Mutating a minibinder against an archaeal cyclophilin-like protein

The target is the cyclophilin TM1367-like domain-containing protein from a Thermoprotei archaeon.

Target sequence: MVESFISIAFYHKDEEIARGYLRRSIAPLTITKIIDNMPIQGRIFFLGNIAYVILDKTFPPENSVRELKEGDIFYWPLGKGFGIALKTHIFRYKVNLLGKITEGLERIAQLKKGSLITIVKTERLSENS

Starting binder sequence: DEPERLIKKLIRKIKILIRKLEKTKDPDKRDLLKAEIKHAVVMIEFILMGDDDEENVDAEIAEFLADDQ

None of these binders has been made or assayed, so every structure and effect on binding is a prediction.

The first candidate applies His39Arg/Glu54His/Glu60Met to the starting binder, our initial parent. His39 rests on target Phe45 and hydrogen-bonds to target Tyr52, while Glu54 and Glu60 hydrogen-bond to the target's His89 and Gly48 backbone, respectively. The calculation strongly disfavors the combination. No reliable binding arrangement emerges, so blaming lost hydrogen bonds is only a guess.

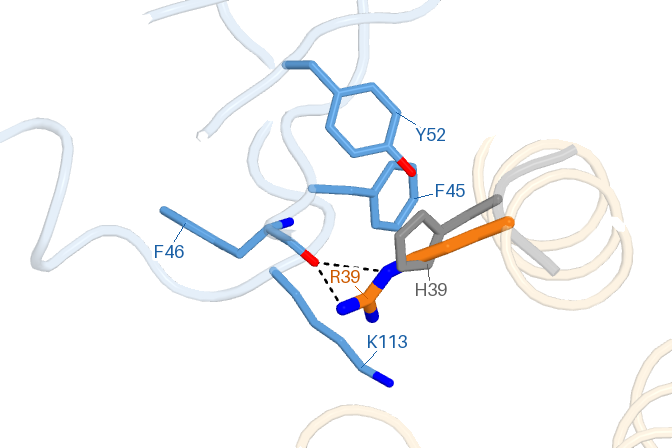
His39Arg near target Phe45 and Tyr52, with the old side chain gray, the new one orange and target residues blue. In every panel, a dashed line is a polar contact in that particular model; the text counts only contacts that most of the models share.

Next comes Glu36Asp/Glu45Ile/Glu63Gln/Phe64Leu. Glu36 lies against target Phe45 and Glu45 against target Leu78; the other two make little contact. This set is predicted to be highly deleterious. Ile45 still meets Leu78, but the shorter Asp36 hardly reaches Phe45, and binder Val57 and Glu60 lose contacts with target Leu47 and Gly48, suggesting a looser fit.

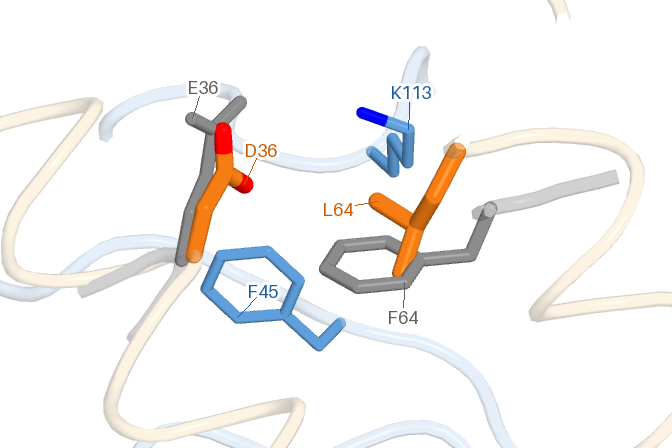
Glu36Asp and Phe64Leu with target Phe45 and Lys113.

His39Phe/Glu60His/Phe64Gln replaces the hydrogen-bond partners of target Tyr52 and Gly48, plus a ring that grazes target Lys113. It is expected to reduce affinity greatly. His60 keeps its bond and Gln64 gains one to the target backbone, but Phe39 can only pack, having no polar ring atom for Tyr52. That may matter, as may the lost salt bridge between binder Lys38 and target Asp56.

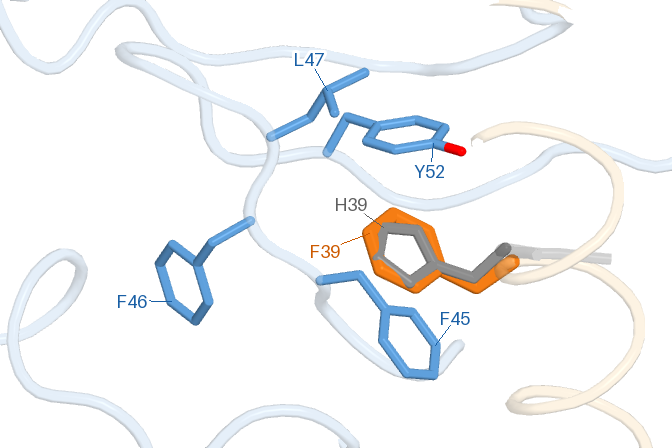
His39Phe beside target Phe45 and Tyr52.

In Asp28Asn/Asp31Gln/Phe64Val, both aspartates start out salt-bridged to target Arg43, while Phe64 is peripheral. The candidate is heavily disfavored by the calculation. Asn28 bonds to Arg43 through its backbone, and Gln31 only brushes it. Neutral amides are probably poor substitutes for carboxylates beside this positive charge.

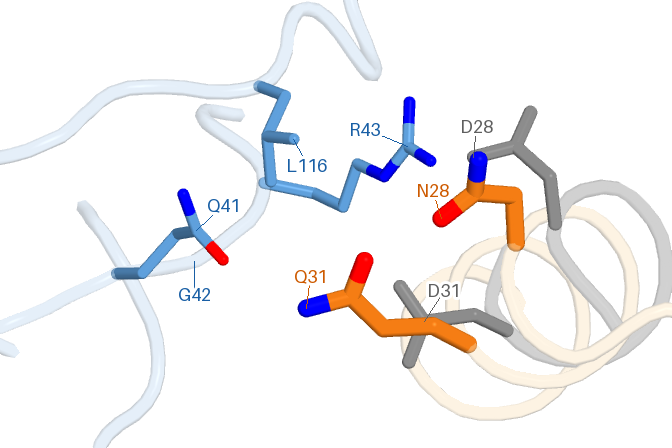
Asp28Asn and Asp31Gln around target Arg43 and Leu116.

Ala35Gly/His39Tyr/Glu45Leu alters a methyl group tucked against target Arg43 and Phe45, the histidine at target Tyr52, and the glutamate on target Leu78. A large reduction in affinity is expected. The complex is too uncertain to interpret, although glycine generally weakens a helix as well as removing packing surface.

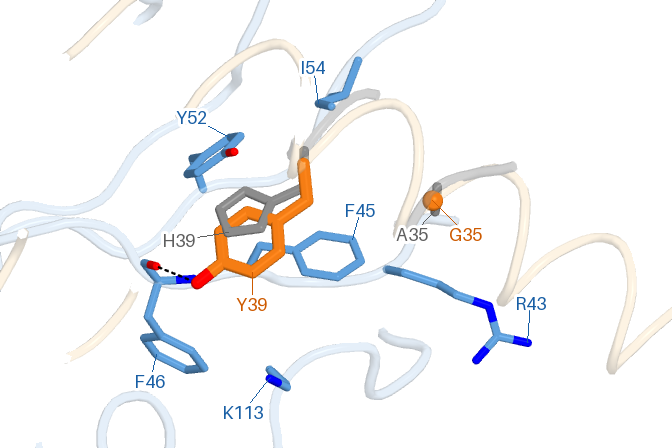
Ala35Gly and His39Tyr with target Arg43, Phe45 and Tyr52.

Consider now Asp51Gly/Glu60Asp/Asp67Ser. Loop residue Asp51 has no steady partner, Glu60 contacts target Leu47 and Gly48, and Asp67 pairs with target Lys113. These mutations are predicted to be beneficial, and the candidate becomes the parent. Asp60 retains the Gly48 bond, Ser67 gives up the salt bridge, and binder Phe46 gains packing on target Phe91 and Tyr93. A flexible Gly51 might help the neighboring helix settle there, though no single mutation can be credited.

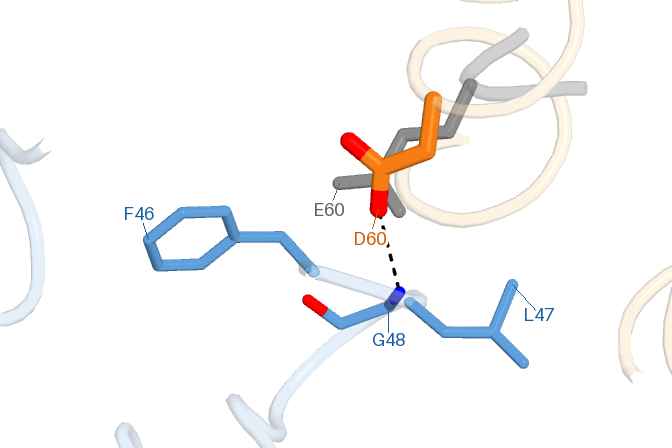
Glu60Asp beside target Phe46, Leu47 and Gly48.

On this parent, Ala35Leu/Glu45Arg/Asp60Tyr enlarges residues facing target Arg43 and Phe45, Leu78, and Gly48, respectively. The prediction is strongly deleterious. All three still make contact, but Tyr60 lacks the Gly48 hydrogen bond and binder Asp28 loses its hold on Arg43. Extra bulk at position 35 may disturb that pairing.

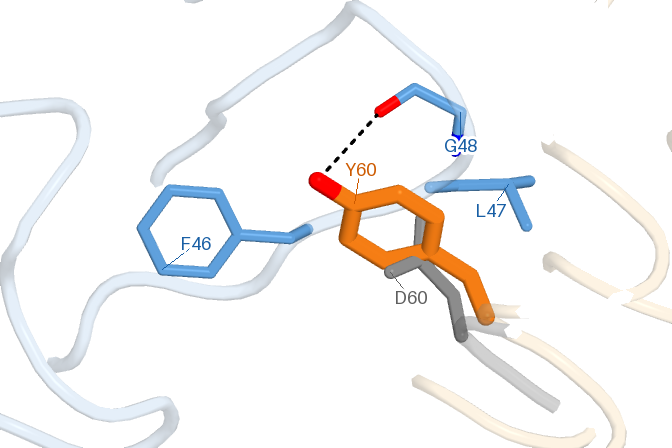
Asp60Tyr with target Phe46, Leu47 and Gly48.

Asp31Ser/Phe46Lys/Met49Leu changes a charge partner of target Arg43, the ring among target Leu47, Phe91 and Tyr93, and a methionine on that same tyrosine. The calculation disfavors it by a wide margin. Ser31 offers Arg43 only a hydrogen bond, and Lys46 and Leu49 both lie on target Leu78. Losing a salt bridge and aromatic packing together is the likely cost.

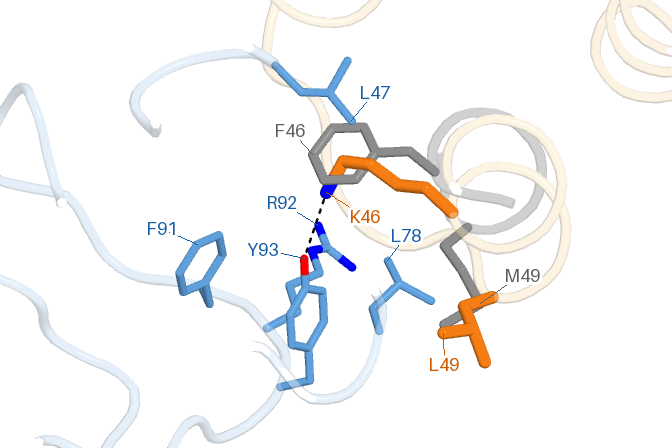
Phe46Lys and Met49Leu among target Leu47, Leu78, Phe91 and Tyr93.

In Asp53Gly/Val57His/Glu63Tyr/Phe64Val, the original acids pair with target Arg92 and Lys113, while Val57 and Phe64 merely skim the surface. Expected affinity is sharply reduced. Both salt bridges vanish and no new residue finds a firm partner. Binder Asp28 and Asp60 also lose polar contacts, so the disturbance appears to spread.

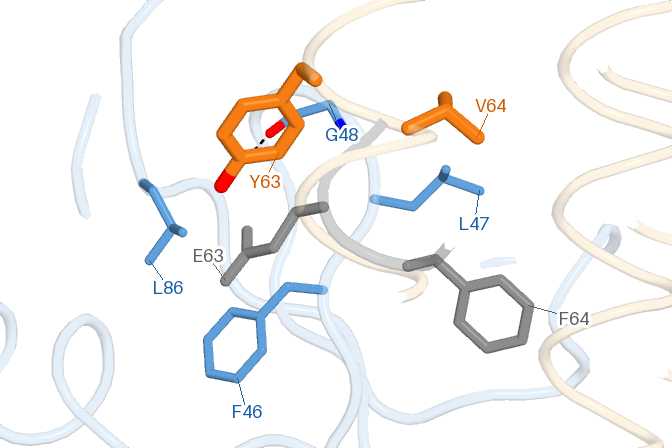
Glu63Tyr and Phe64Val with target Phe46, Leu47 and Gly48, the old binder overlaid on the new pose.

Ala35Lys/His39Arg/Glu45Asn/Phe46Tyr rewrites the face of the second helix that covers target Phe45, Tyr52, Leu78 and Leu47. It is predicted to be very deleterious. The binder docks differently, and of the new residues only Asn45 engages, at target Leu47 and Gly48. Long cationic side chains plausibly fit poorly over an aromatic patch next to target Arg43.

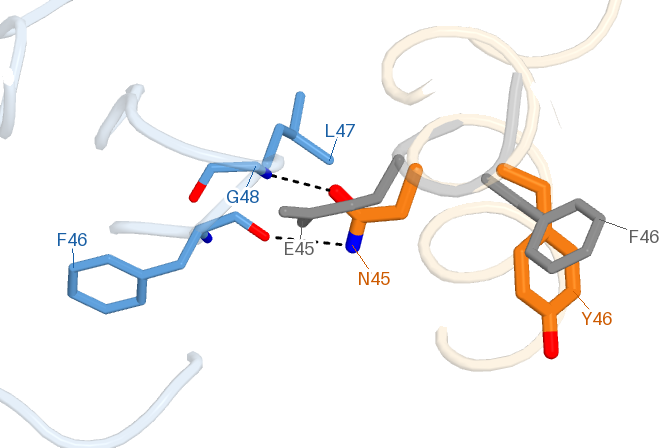
Glu45Asn and Phe46Tyr near target Leu47 and Gly48, the old binder overlaid on the new pose.

With Glu45Leu/Glu54Ser/Ser67Asn, the main contact at stake is Glu45 on target Leu78, since both loop residues are largely free in this parent. The calculation disfavors the change. The new side chains make only glancing contacts, and binder Asp53 loses its salt bridge to target Arg92; either could contribute.

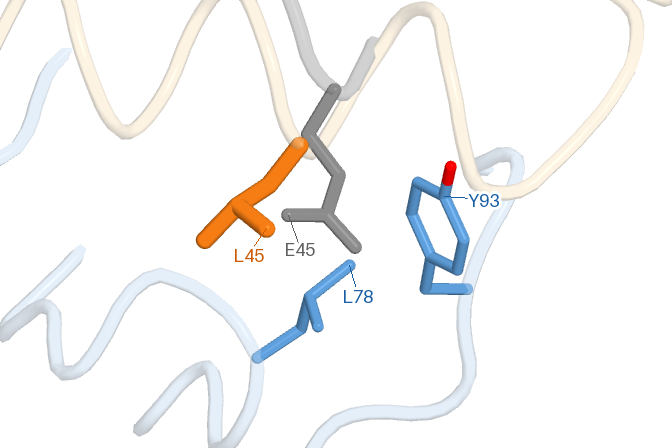
Glu45Leu near target Leu78 and Tyr93.

Asp28Glu/Leu32Ile/Glu45Asp/Glu63Leu involves the Asp28 and Leu32 contacts with target Arg43, the packing on target Leu78, and the salt bridge to target Lys113. It is expected to reduce affinity. Ile32 and Asp45 stay in contact, but Glu28 scarcely meets Arg43, and binder Glu36 takes over Lys113. The geometry of the acid at position 28 may matter as well as its charge.

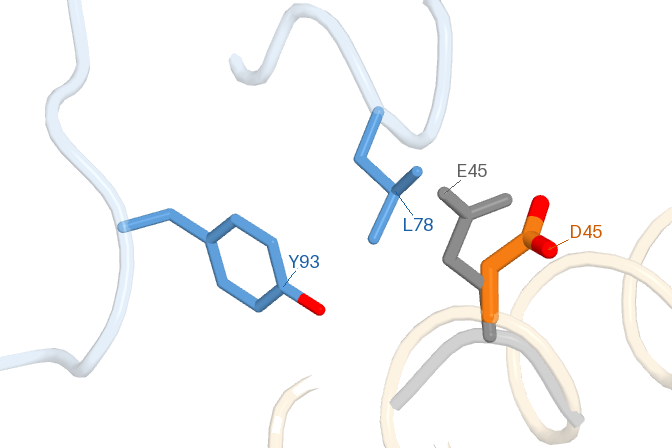
Glu45Asp with target Leu78 and Tyr93.

Asp28Arg/Leu32Phe/Ala35Val/Phe46Trp enlarges the residues around target Arg43 and the ring on target Leu47, Phe91 and Tyr93. This candidate is strongly disfavored by the calculation. Trp46 still packs, now reaching target Trp76, but Arg28 puts positive charge beside Arg43, and binder Asp31 loses its salt bridge too. Repulsion is a likely contributor.

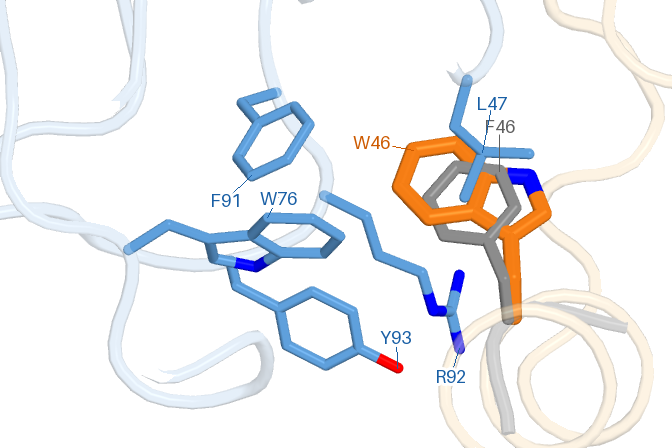
Phe46Trp among target Leu47, Trp76 and Phe91.

Turn to Glu36Ser/Met43Val/Met49Leu/Glu63Asp, whose original residues contact target Phe45, Leu47, Tyr93 and Lys113, in that order. The set is expected to enhance affinity and is carried forward as the parent. Ser36 nearly lets go of Phe45, but Val43 keeps its packing and Asp63 its salt bridge. Leu49 spans target Leu78 and Tyr93, and binder Phe46 also reaches Leu78. Closer hydrophobic packing may explain the gain, although Met49Leu did not rescue the earlier candidate carrying Lys46.

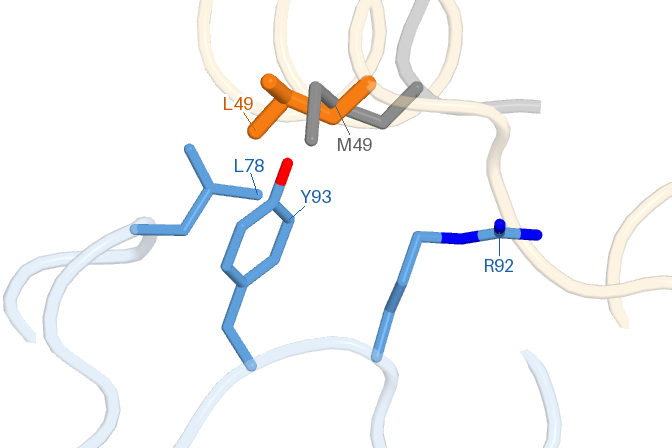
Met49Leu with target Leu78, Arg92 and Tyr93.

In Val42Ile/Glu45Thr/Asp60Ser/Asp63Ser, Val42 starts on target Trp76 and Gly79, Glu45 on target Leu78, Asp60 on the target backbone at Leu47 and Gly48, and Asp63 at target Lys113. The result is predicted to be roughly neutral, so the parent stays. Ile42 adds target Tyr52 and Ile54, Thr45 holds Leu78, and the serines hydrogen-bond to Gly48 and Lys113. Added packing may offset weaker polar contacts.

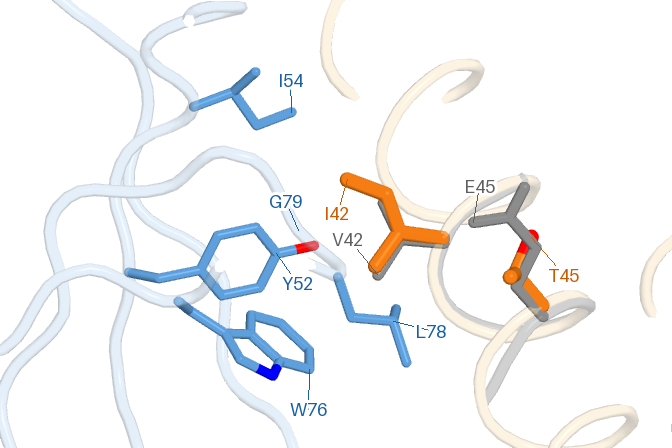
Val42Ile and Glu45Thr with target Tyr52, Ile54, Trp76 and Leu78.

Asp28Phe/Glu45Pro/Val57Ile/Ser67Gly changes the partners of target Arg43, Leu78 and Leu47, along with a tail residue near target Lys113. The predicted effect is severely deleterious. Ile57 packs much as valine does, but Phe28 cannot form a salt bridge, and binder positions 45, 46 and 49 all lose their packing on Leu78. Proline, lacking a backbone amide hydrogen, may distort the helix there.

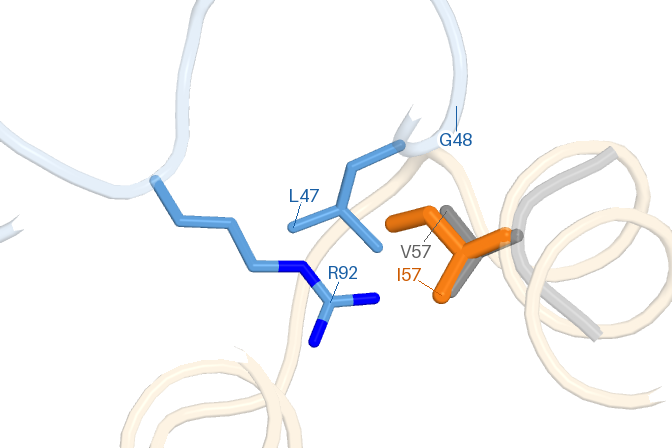
Val57Ile beside target Leu47 and Gly48.

Val42Ala/Val43Leu/Asp60Leu replaces the valines on target Trp76 and Leu47 and the aspartate bonded to the target backbone. It is expected to reduce affinity substantially. The binder cannot be placed with confidence, so explanations are tentative: alanine fills less space, and a leucine side chain cannot hydrogen-bond.

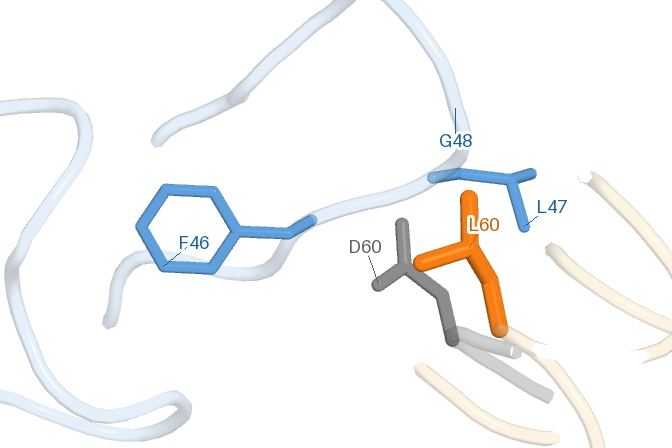
Asp60Leu near target Phe46, Leu47 and Gly48, with the candidate overlaid on the parent's pose.

The best design overall is therefore Glu36Ser/Met43Val/Met49Leu/Asp51Gly/Glu60Asp/Glu63Asp/Asp67Ser. The calculation favors it over the start and models its interface with confidence.

Final binder sequence: DEPERLIKKLIRKIKILIRKLEKTKDPDKRDLLKASIKHAVVVIEFILLGGDDEENVDADIADFLASDQ

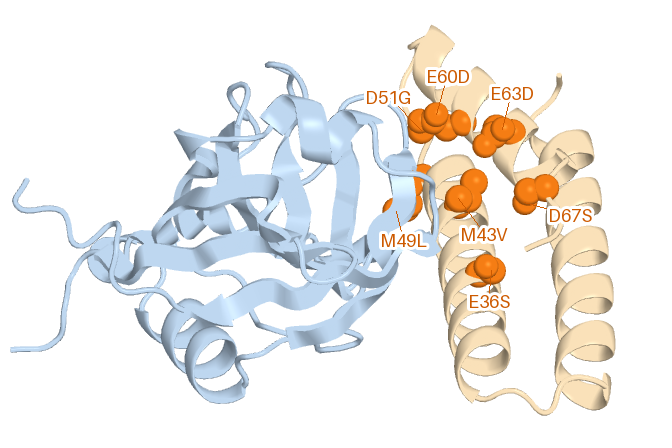
The final complex, with the target pale blue, the binder pale orange and side chains that differ from the start as orange spheres.

What does this target want from a binder? Since the mutations come in groups, preferences at single positions are inferences. The binder's second helix carries most of the interface. At one end, the predictions favor aspartates at 28 and 31 to pair with target Arg43, with Leu32 and a small Ala35 alongside. In the middle, they favor His39, which both packs and hydrogen-bonds at target Tyr52. Binder Lys38, never varied, pairs with target Asp56. Further along, they favor hydrophobic side chains over target Leu47, Trp76, Leu78 and Tyr93: valine or isoleucine at 42, valine at 43, phenylalanine at 46 and leucine at 49.

Beyond that helix, the favored designs have glycine at 51, a short hydrogen-bonding residue at 60 for the target backbone around Gly48, and an acid at 63 for target Lys113, with serine apparently tolerated at the last two. The predictions disfavor candidates that neutralize or reverse the charge facing target Arg43, resize binder Ala35, replace binder His39 or Phe46, put proline in the second helix, or place a bulky hydrophobic residue at 60.